# Shaping a minibinder against an Arthrobacter DUF4307 protein

The target is a DUF4307 domain-containing protein from Arthrobacter.

Target sequence: MVATGVFSIFAGTPEVSSKDVGFSIDGPAVARVDYEVTKDPGATAQCAVQVLNQSYAIVGWTVVTIPPTNSQSVDGGTSSHSTTVRTESQGVSGGINACWILEES

Starting minibinder sequence: PSPEEFFRKYAPYLRELREAHRQGREAMREFFRRYGPSRAVQEMFREIPENNYPPYVMYYLFHN

Folding the sequences together gives this model.
Amino acid sequence: MVATGVFSIFAGTPEVSSKDVGFSIDGPAVARVDYEVTKDPGATAQCAVQVLNQSYAIVGWTVVTIPPTNSQSVDGGTSSHSTTVRTESQGVSGGINACWILEES
Amino acid sequence: PSPEEFFRKYAPYLRELREAHRQGREAMREFFRRYGPSRAVQEMFREIPENNYPPYVMYYLFHN
Repeated sequence: MVATGVFSIFAGTPEVSSKDVGFSIDGPAVARVDYEVTKDPGATAQCAVQVLNQSYAIVGWTVVTIPPTNSQSVDGGTSSHSTTVRTESQGVSGGINACWILEES
Repeated sequence: PSPEEFFRKYAPYLRELREAHRQGREAMREFFRRYGPSRAVQEMFREIPENNYPPYVMYYLFHN
């Protein structure tokens, strides 16, 4: 049997994706995470923003809402975001855990 | 809403979220992939103060 594994990834291409751009560890209980989100311009998404310690454990997270984008960009709805996350203990990195599209009803 | 009302209303999701948090990043990603689109979880996150998730959610996740 020949499975086309590449296509199982995106026969159902995600309706939203993200790209980690950077982060800043602003103190022992706070970090800033910079990221891009790509989705249909009119869609609303949510993303879980996370901060990790040196053991890769999540020490803080928050959910942000990504509103419909201004479509001046021609790339289909990529927007840039910066989110401050409180942490329970010292973080060393930050990024996006997951994003999803909000359902309308 | 009071912390007690919030936890009672969303207990099933918070219980799963706590377990995912204990397991780590991939379990958290799976939780969000599975439940993120649901209207109940959307409402849950909308009820959290916008500047940070509420202290009682952090306490629950990290101290239980």

Every structure and outcome here is a computed prediction, not a measurement.

## The target's strands and C-terminal tail

Binder Phe32 rests against target Ala48, Trp61, Asn97 and Trp100. What is your call on Phe32Tyr: keep, cut, or indifferent?

Cut; predicted binding worsens, and the starting sequence remains the working design. The variant cannot be placed reliably on the target, so no contacts explain the result.

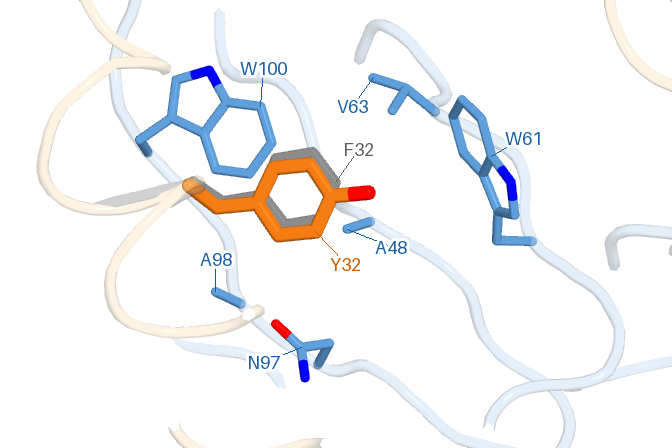
Phe32Tyr, with the old side chain in gray, the new one in orange, and target residues including Trp61 and Trp100 in blue. In every panel, a dashed line is a polar contact in that particular model; a bond that most other predictions lack is treated as absent in the text.

Binder Arg39 hydrogen-bonds to the target's last residue, Ser105. Is the Arg39Thr variant predicted to bind more strongly than the working design?

No, the two are about equivalent, and arginine stays. Threonine makes no lasting contact, and binder Asn52 stops packing against target Arg86. The bond to the tail seems to be worth little.

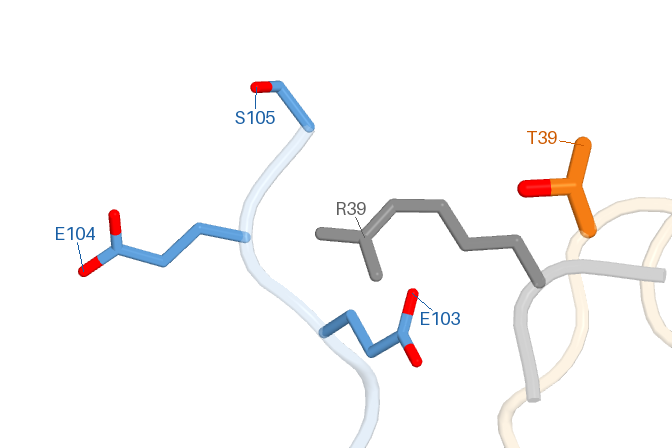
Arg39Thr beside target Glu103, Glu104 and Ser105.

Binder Leu17, in the first helix, leans on target Trp61. Which word fits the predicted binding of Leu17Arg: stronger or weaker?

Weaker. No dependable bound arrangement emerges. A plausible cause is the cost of burying a charge where a nonpolar side chain covers the tryptophan.

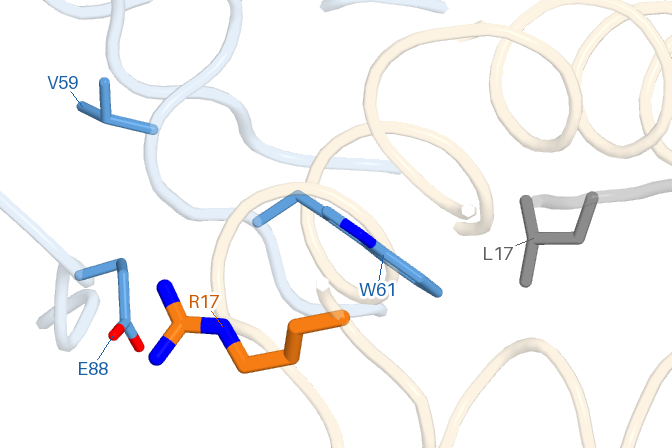
Leu17Arg laid onto the earlier design's pose, with target Val59, Trp61 and Glu88.

## The surface around target Trp61 and Trp100

Binder Pro54, in the fourth helix, has no consistent contact with the target. Would you keep Pro54Gln, cut it, or be indifferent?

Keep; predicted binding improves greatly, and this variant becomes the working design. Gln54 hydrogen-bonds to the backbone of target Trp61. The backbone of binder Gln42 gains a bond to target Gln46, while binder Pro37 leaves target Trp100. Glutamine's amide probably helps by satisfying an exposed strand backbone group, and removing proline may also ease the helix.

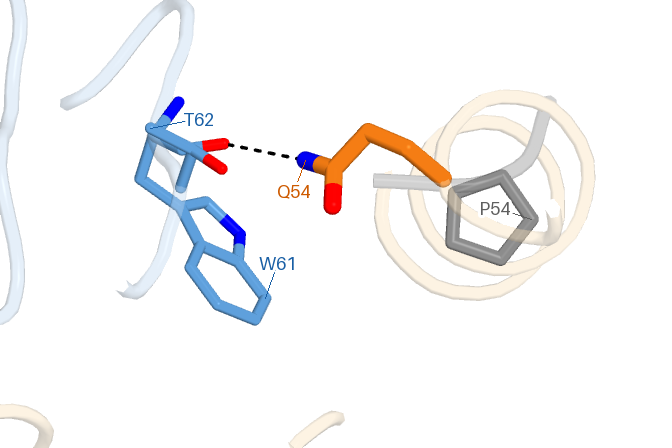
Pro54Gln beside target Trp61 and Thr62.

Binder Gly36 ends the second helix, where its backbone hydrogen-bonds to target Trp100. Is Gly36Trp expected to bind more strongly than the working design?

No, far more weakly. The new ring lies against Trp100, but the backbone bond disappears, as do those from binder Arg29 to target Asn97 and binder Gln42 to target Gln46. Glycine may allow a close approach or a backbone turn that a bulky residue cannot match.

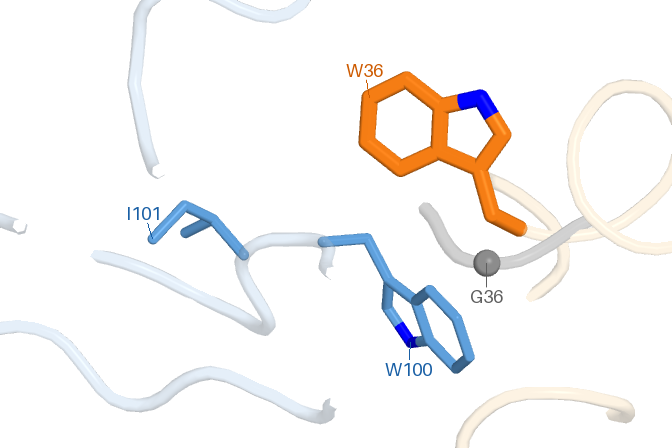
Gly36Trp beside target Trp100 and Ile101.

With Gln54 in place, binder Phe32 touches target Ala48, Asn97, Ala98 and Trp100. Which word fits the predicted binding of Phe32Tyr on this background: stronger or weaker?

Far stronger, and the change joins Gln54 in the working design. Tyrosine keeps those neighbors and adds a hydrogen bond to target Trp61, a combination that likely explains the gain. The same change hurts in the starting design, so its value depends on the background; Gln54 may settle the binder where the hydroxyl can find a partner.

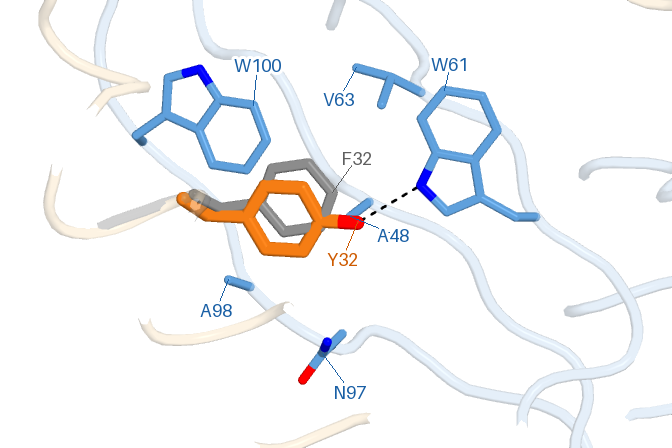
Phe32Tyr among target Ala48, Trp61, Asn97, Ala98 and Trp100.

Binder Leu61, in the fourth helix, sits against target Trp61. What is your call on Leu61Ile: keep, cut, or indifferent?

Indifferent; predicted binding is flat, and leucine stays. Isoleucine covers the same tryptophan, suggesting that either nonpolar shape serves here.

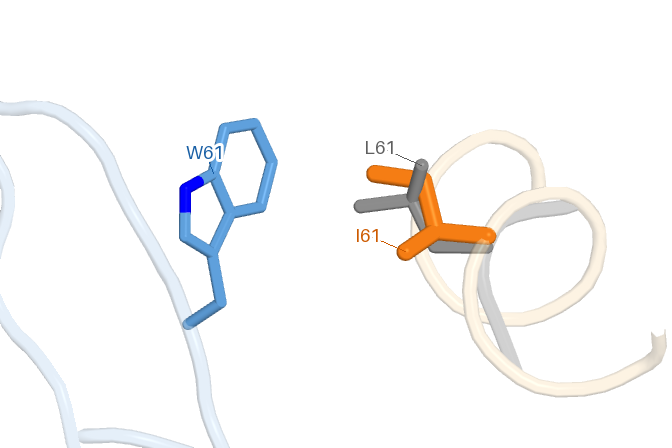
Leu61Ile beside target Trp61.

Binder Phe45, in the third helix, nestles among target Gln46, Trp61, Val63 and Trp100. Is Phe45Tyr a stronger predicted binder than the working design?

No, a much weaker one. Its placement on the target is uncertain, so the reason is a guess: this largely nonpolar site may offer a hydroxyl neither room nor a partner.

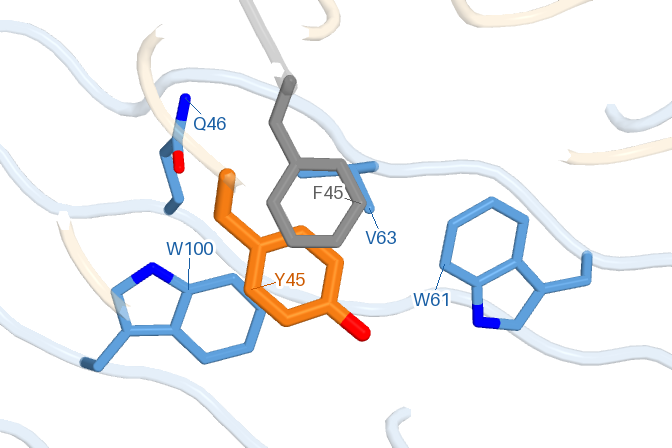
Phe45Tyr with target Gln46, Trp61, Val63 and Trp100.

Next door, binder Arg46 only grazes target Thr44, Gln46, Thr65 and Leu102. Which word suits the modelled binding of Arg46Gly: stronger or weaker?

Much weaker. Glycine still brushes Gln46 and Thr65, but hydrogen bonds vanish elsewhere, including those from binder Tyr32 to target Trp61 and binder Gln42 to target Gln46. Glycine tends to destabilize helices, so it may loosen the one carrying Gln42 and Phe45.

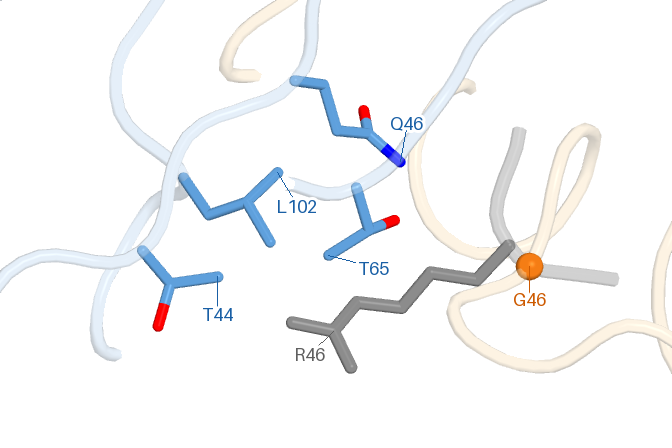
Arg46Gly near target Thr44, Gln46, Thr65 and Leu102.

## Along the binder's second helix and target Ile58

Binder Met28 lies across target Ile58 and Trp61. Would you keep Met28Trp, cut it, or be indifferent?

Cut; predicted binding worsens sharply. Tryptophan touches both residues, but binder Arg25 loses its backbone bond to target Asn97, and binder Phe62 leaves Ile58. The rigid ring may crowd a space that flexible methionine fits.

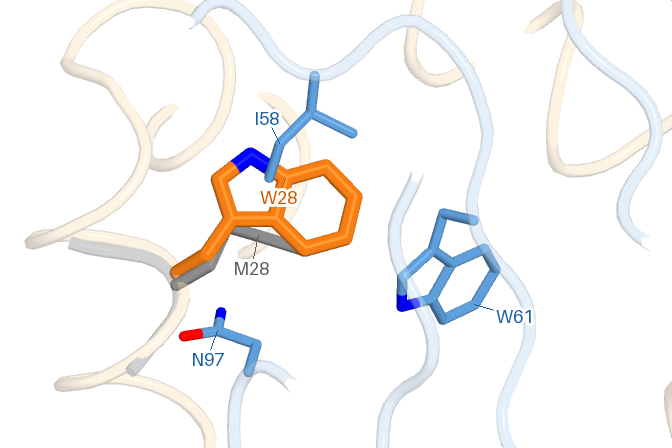
Met28Trp beside target Ile58, Trp61 and Asn97.

Binder Arg25 rests on target Leu52, Tyr56 and Ile58, and its backbone bonds to target Asn97. Is Arg25Pro predicted to bind more strongly than the working design?

No, about equally, and arginine stays. Proline gives up Leu52 but retains the other contacts, including the backbone bond. The position seems to need packing more than charge, and proline is often tolerated near the start of a helix.

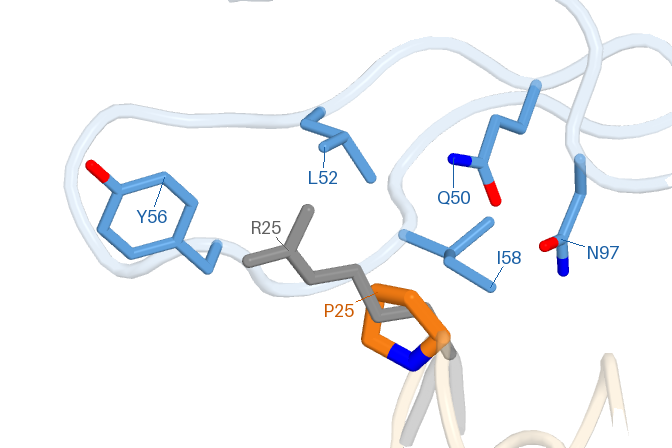
Arg25Pro among target Leu52, Tyr56, Ile58 and Asn97.

Binder Arg29 lies against target Asn97 and hydrogen-bonds to its backbone and side chain. Which word fits the expected binding of Arg29Phe: stronger or weaker?

Neither; it is about equal, and the change is not adopted. Phenylalanine loses those bonds and settles against target Asn97 and Ala98. The broader packing may offset the loss.

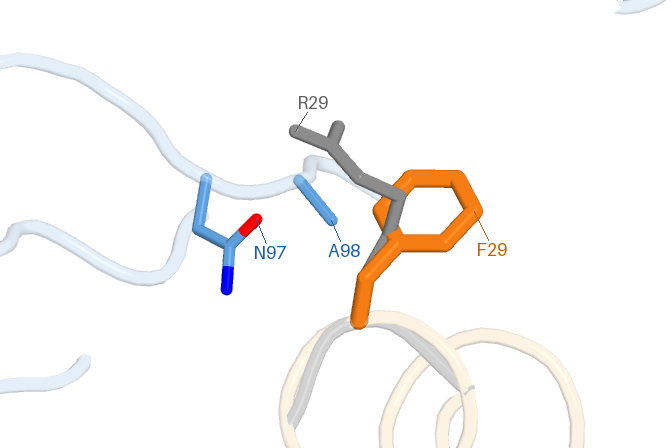
Arg29Phe beside target Asn97 and Ala98.

Binder Gly36 still bonds through its backbone to target Trp100. What is your call on Gly36Leu: keep, cut, or indifferent?

Cut; predicted binding falls steeply. Like tryptophan at this position, leucine touches Trp100 but forfeits the backbone bond, and binder Gln42 again loses its bond to target Gln46. The shared result suggests that this helix end depends on glycine's small size or backbone freedom.

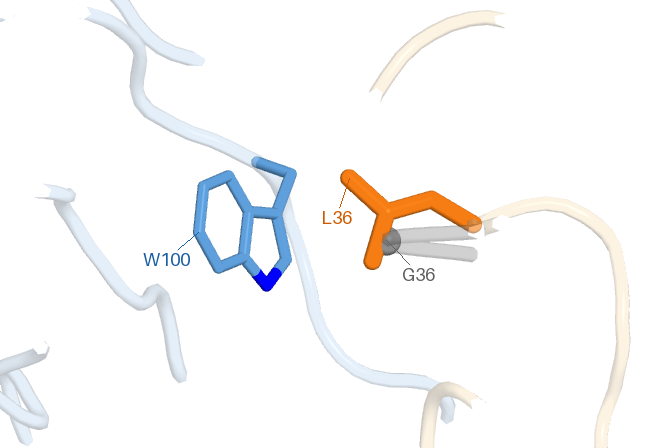
Gly36Leu beside target Trp100.

Binder Phe62 reaches from the fourth helix to target Ile58, Val59 and Glu88. Is Phe62Asn a stronger predicted binder than the working design?

No, weaker. Asparagine retains only Glu88, and binder Gly36 loses its bond to target Trp100. A small polar side chain probably cannot cover the nonpolar Ile58 and Val59 as the ring does.

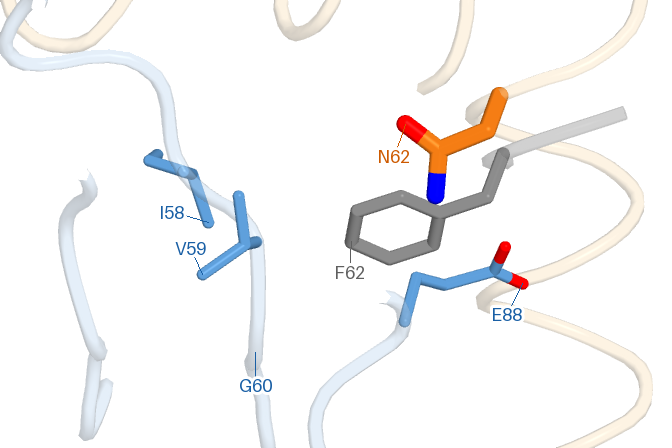
Phe62Asn with target Ile58, Val59, Gly60 and Glu88.

Binder Tyr32 contacts target Ala48, Asn97, Ala98 and Trp100 while hydrogen-bonding to target Trp61. Which word suits the computed binding of Tyr32His: stronger or weaker?

Far weaker. Histidine still bonds to Trp61 and touches Ala48 and both tryptophans, but no longer reaches Asn97 or Ala98. The hydrogen bond apparently is not enough without the larger ring's packing.

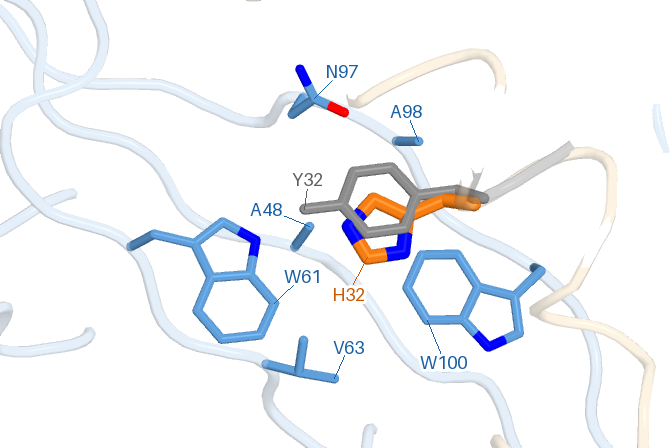
Tyr32His among target Ala48, Trp61, Asn97, Ala98 and Trp100.

## The binder's third helix

In the working design, binder Arg39 just skims target Glu103, Glu104 and Ser105. Would you keep Arg39Lys, cut it, or be indifferent?

Indifferent; predicted binding is flat, and arginine stays. Lysine brushes only Ser105, and a new salt bridge between binder Arg46 and target Glu104 brings no clear benefit. As with threonine, the result suggests that position 39 contributes little.

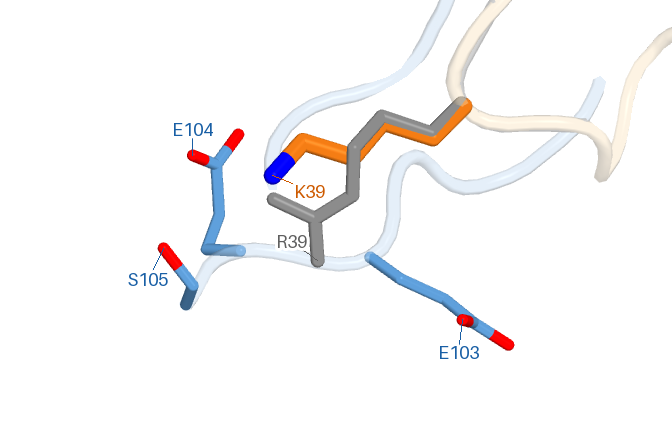
Arg39Lys near target Glu103, Glu104 and Ser105.

Binder Gln42 touches target Gln46 and Leu102, with a hydrogen bond from its backbone to Gln46. Is Gln42Glu expected to bind more strongly than the working design?

No, more weakly. Glutamate preserves the backbone bond and the Leu102 contact but stops packing against Gln46. Its negative charge may be unwelcome near target Glu103 and Glu104.

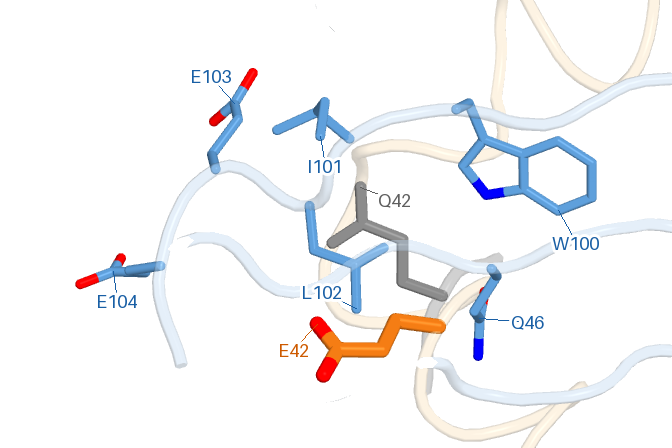
Gln42Glu with target Gln46, Leu102, Glu103 and Glu104.

Binder Ile48 makes only glancing contact with target Trp61. Which word fits the predicted binding of Ile48Thr: stronger or weaker?

Much weaker. Threonine has no persistent target contact, binder Leu17 and Met28 both come away from Trp61, and binder Glu47 picks up target Val64 and Thr65. Isoleucine probably supports the binder's nonpolar core, so a smaller, polar replacement may shift the helices.

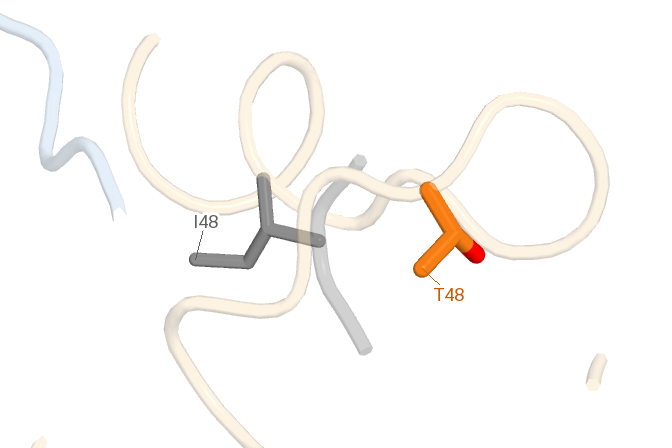
Ile48Thr, with the old binder laid onto the new pose and no target residue close enough to draw.

Binder Phe45 still fills the space among target Gln46, Trp61, Val63 and Trp100. What is your call on Phe45Met: keep, cut, or indifferent?

Cut; predicted binding worsens greatly. Methionine holds on to Trp61 and Val63 alone, and binder Gly36 loses its bond to Trp100. Taken with the tyrosine variant, this suggests a site closely matched to a plain phenyl ring.

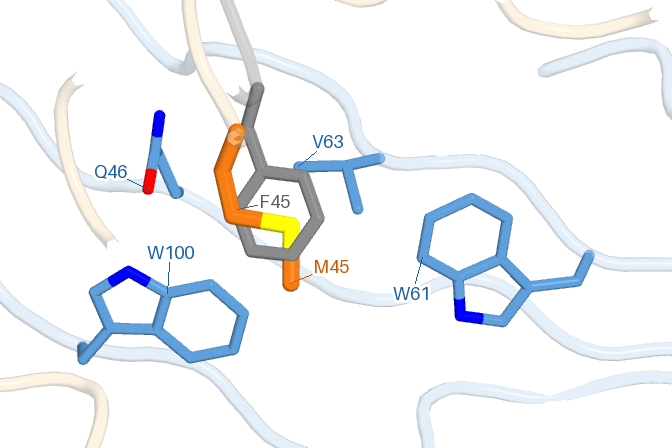
Phe45Met among target Gln46, Trp61, Val63 and Trp100.

## The whole interface

The best design overall carries Pro54Gln and Phe32Tyr. It is predicted to bind far more strongly than the starting design, and its interface is modelled with confidence.

Final minibinder sequence: PSPEEFFRKYAPYLRELREAHRQGREAMREFYRRYGPSRAVQEMFREIPENNYQPYVMYYLFHN

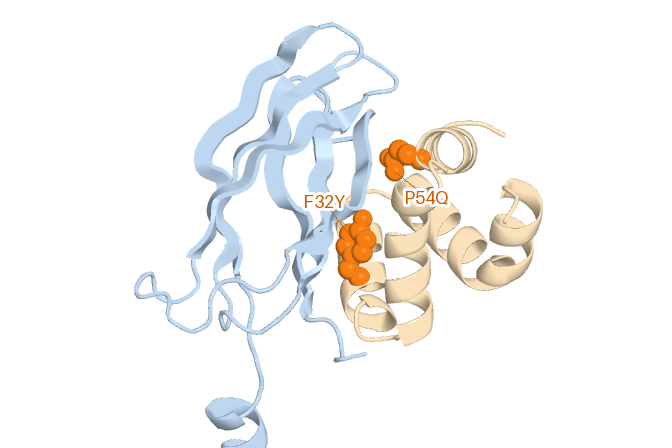
The final complex, with the target in pale blue, the binder in pale orange, and the side chains from Phe32Tyr and Pro54Gln as orange spheres.

The predictions favor a binder that surrounds target Trp61 and the neighboring Ile58, Val59 and Trp100 with nonpolar side chains. On the binder, that means leucine at 17, flexible methionine at 28, phenylalanine at 45 and 62, and leucine or isoleucine at 61, with Ile48 apparently supporting them from behind. Binder Val57 and Met58 also cover Trp61, though neither is varied.

Within that packing, the predictions favor well-placed hydrogen bonds: glutamine at 54 to the backbone of target Trp61 and, once that is present, tyrosine at 32 to the same residue's side chain. Glycine at 36 and neutral glutamine at 42 add bonds from their own backbones to target Trp100 and Gln46. Binder positions 25, 29 and 39 tolerate the changes tried.

The predictions argue against charge at 17 or 42, added bulk at 28 or 36, glycine at 46, smaller polar residues at 32, 48 or 62, and either tyrosine or methionine in place of Phe45.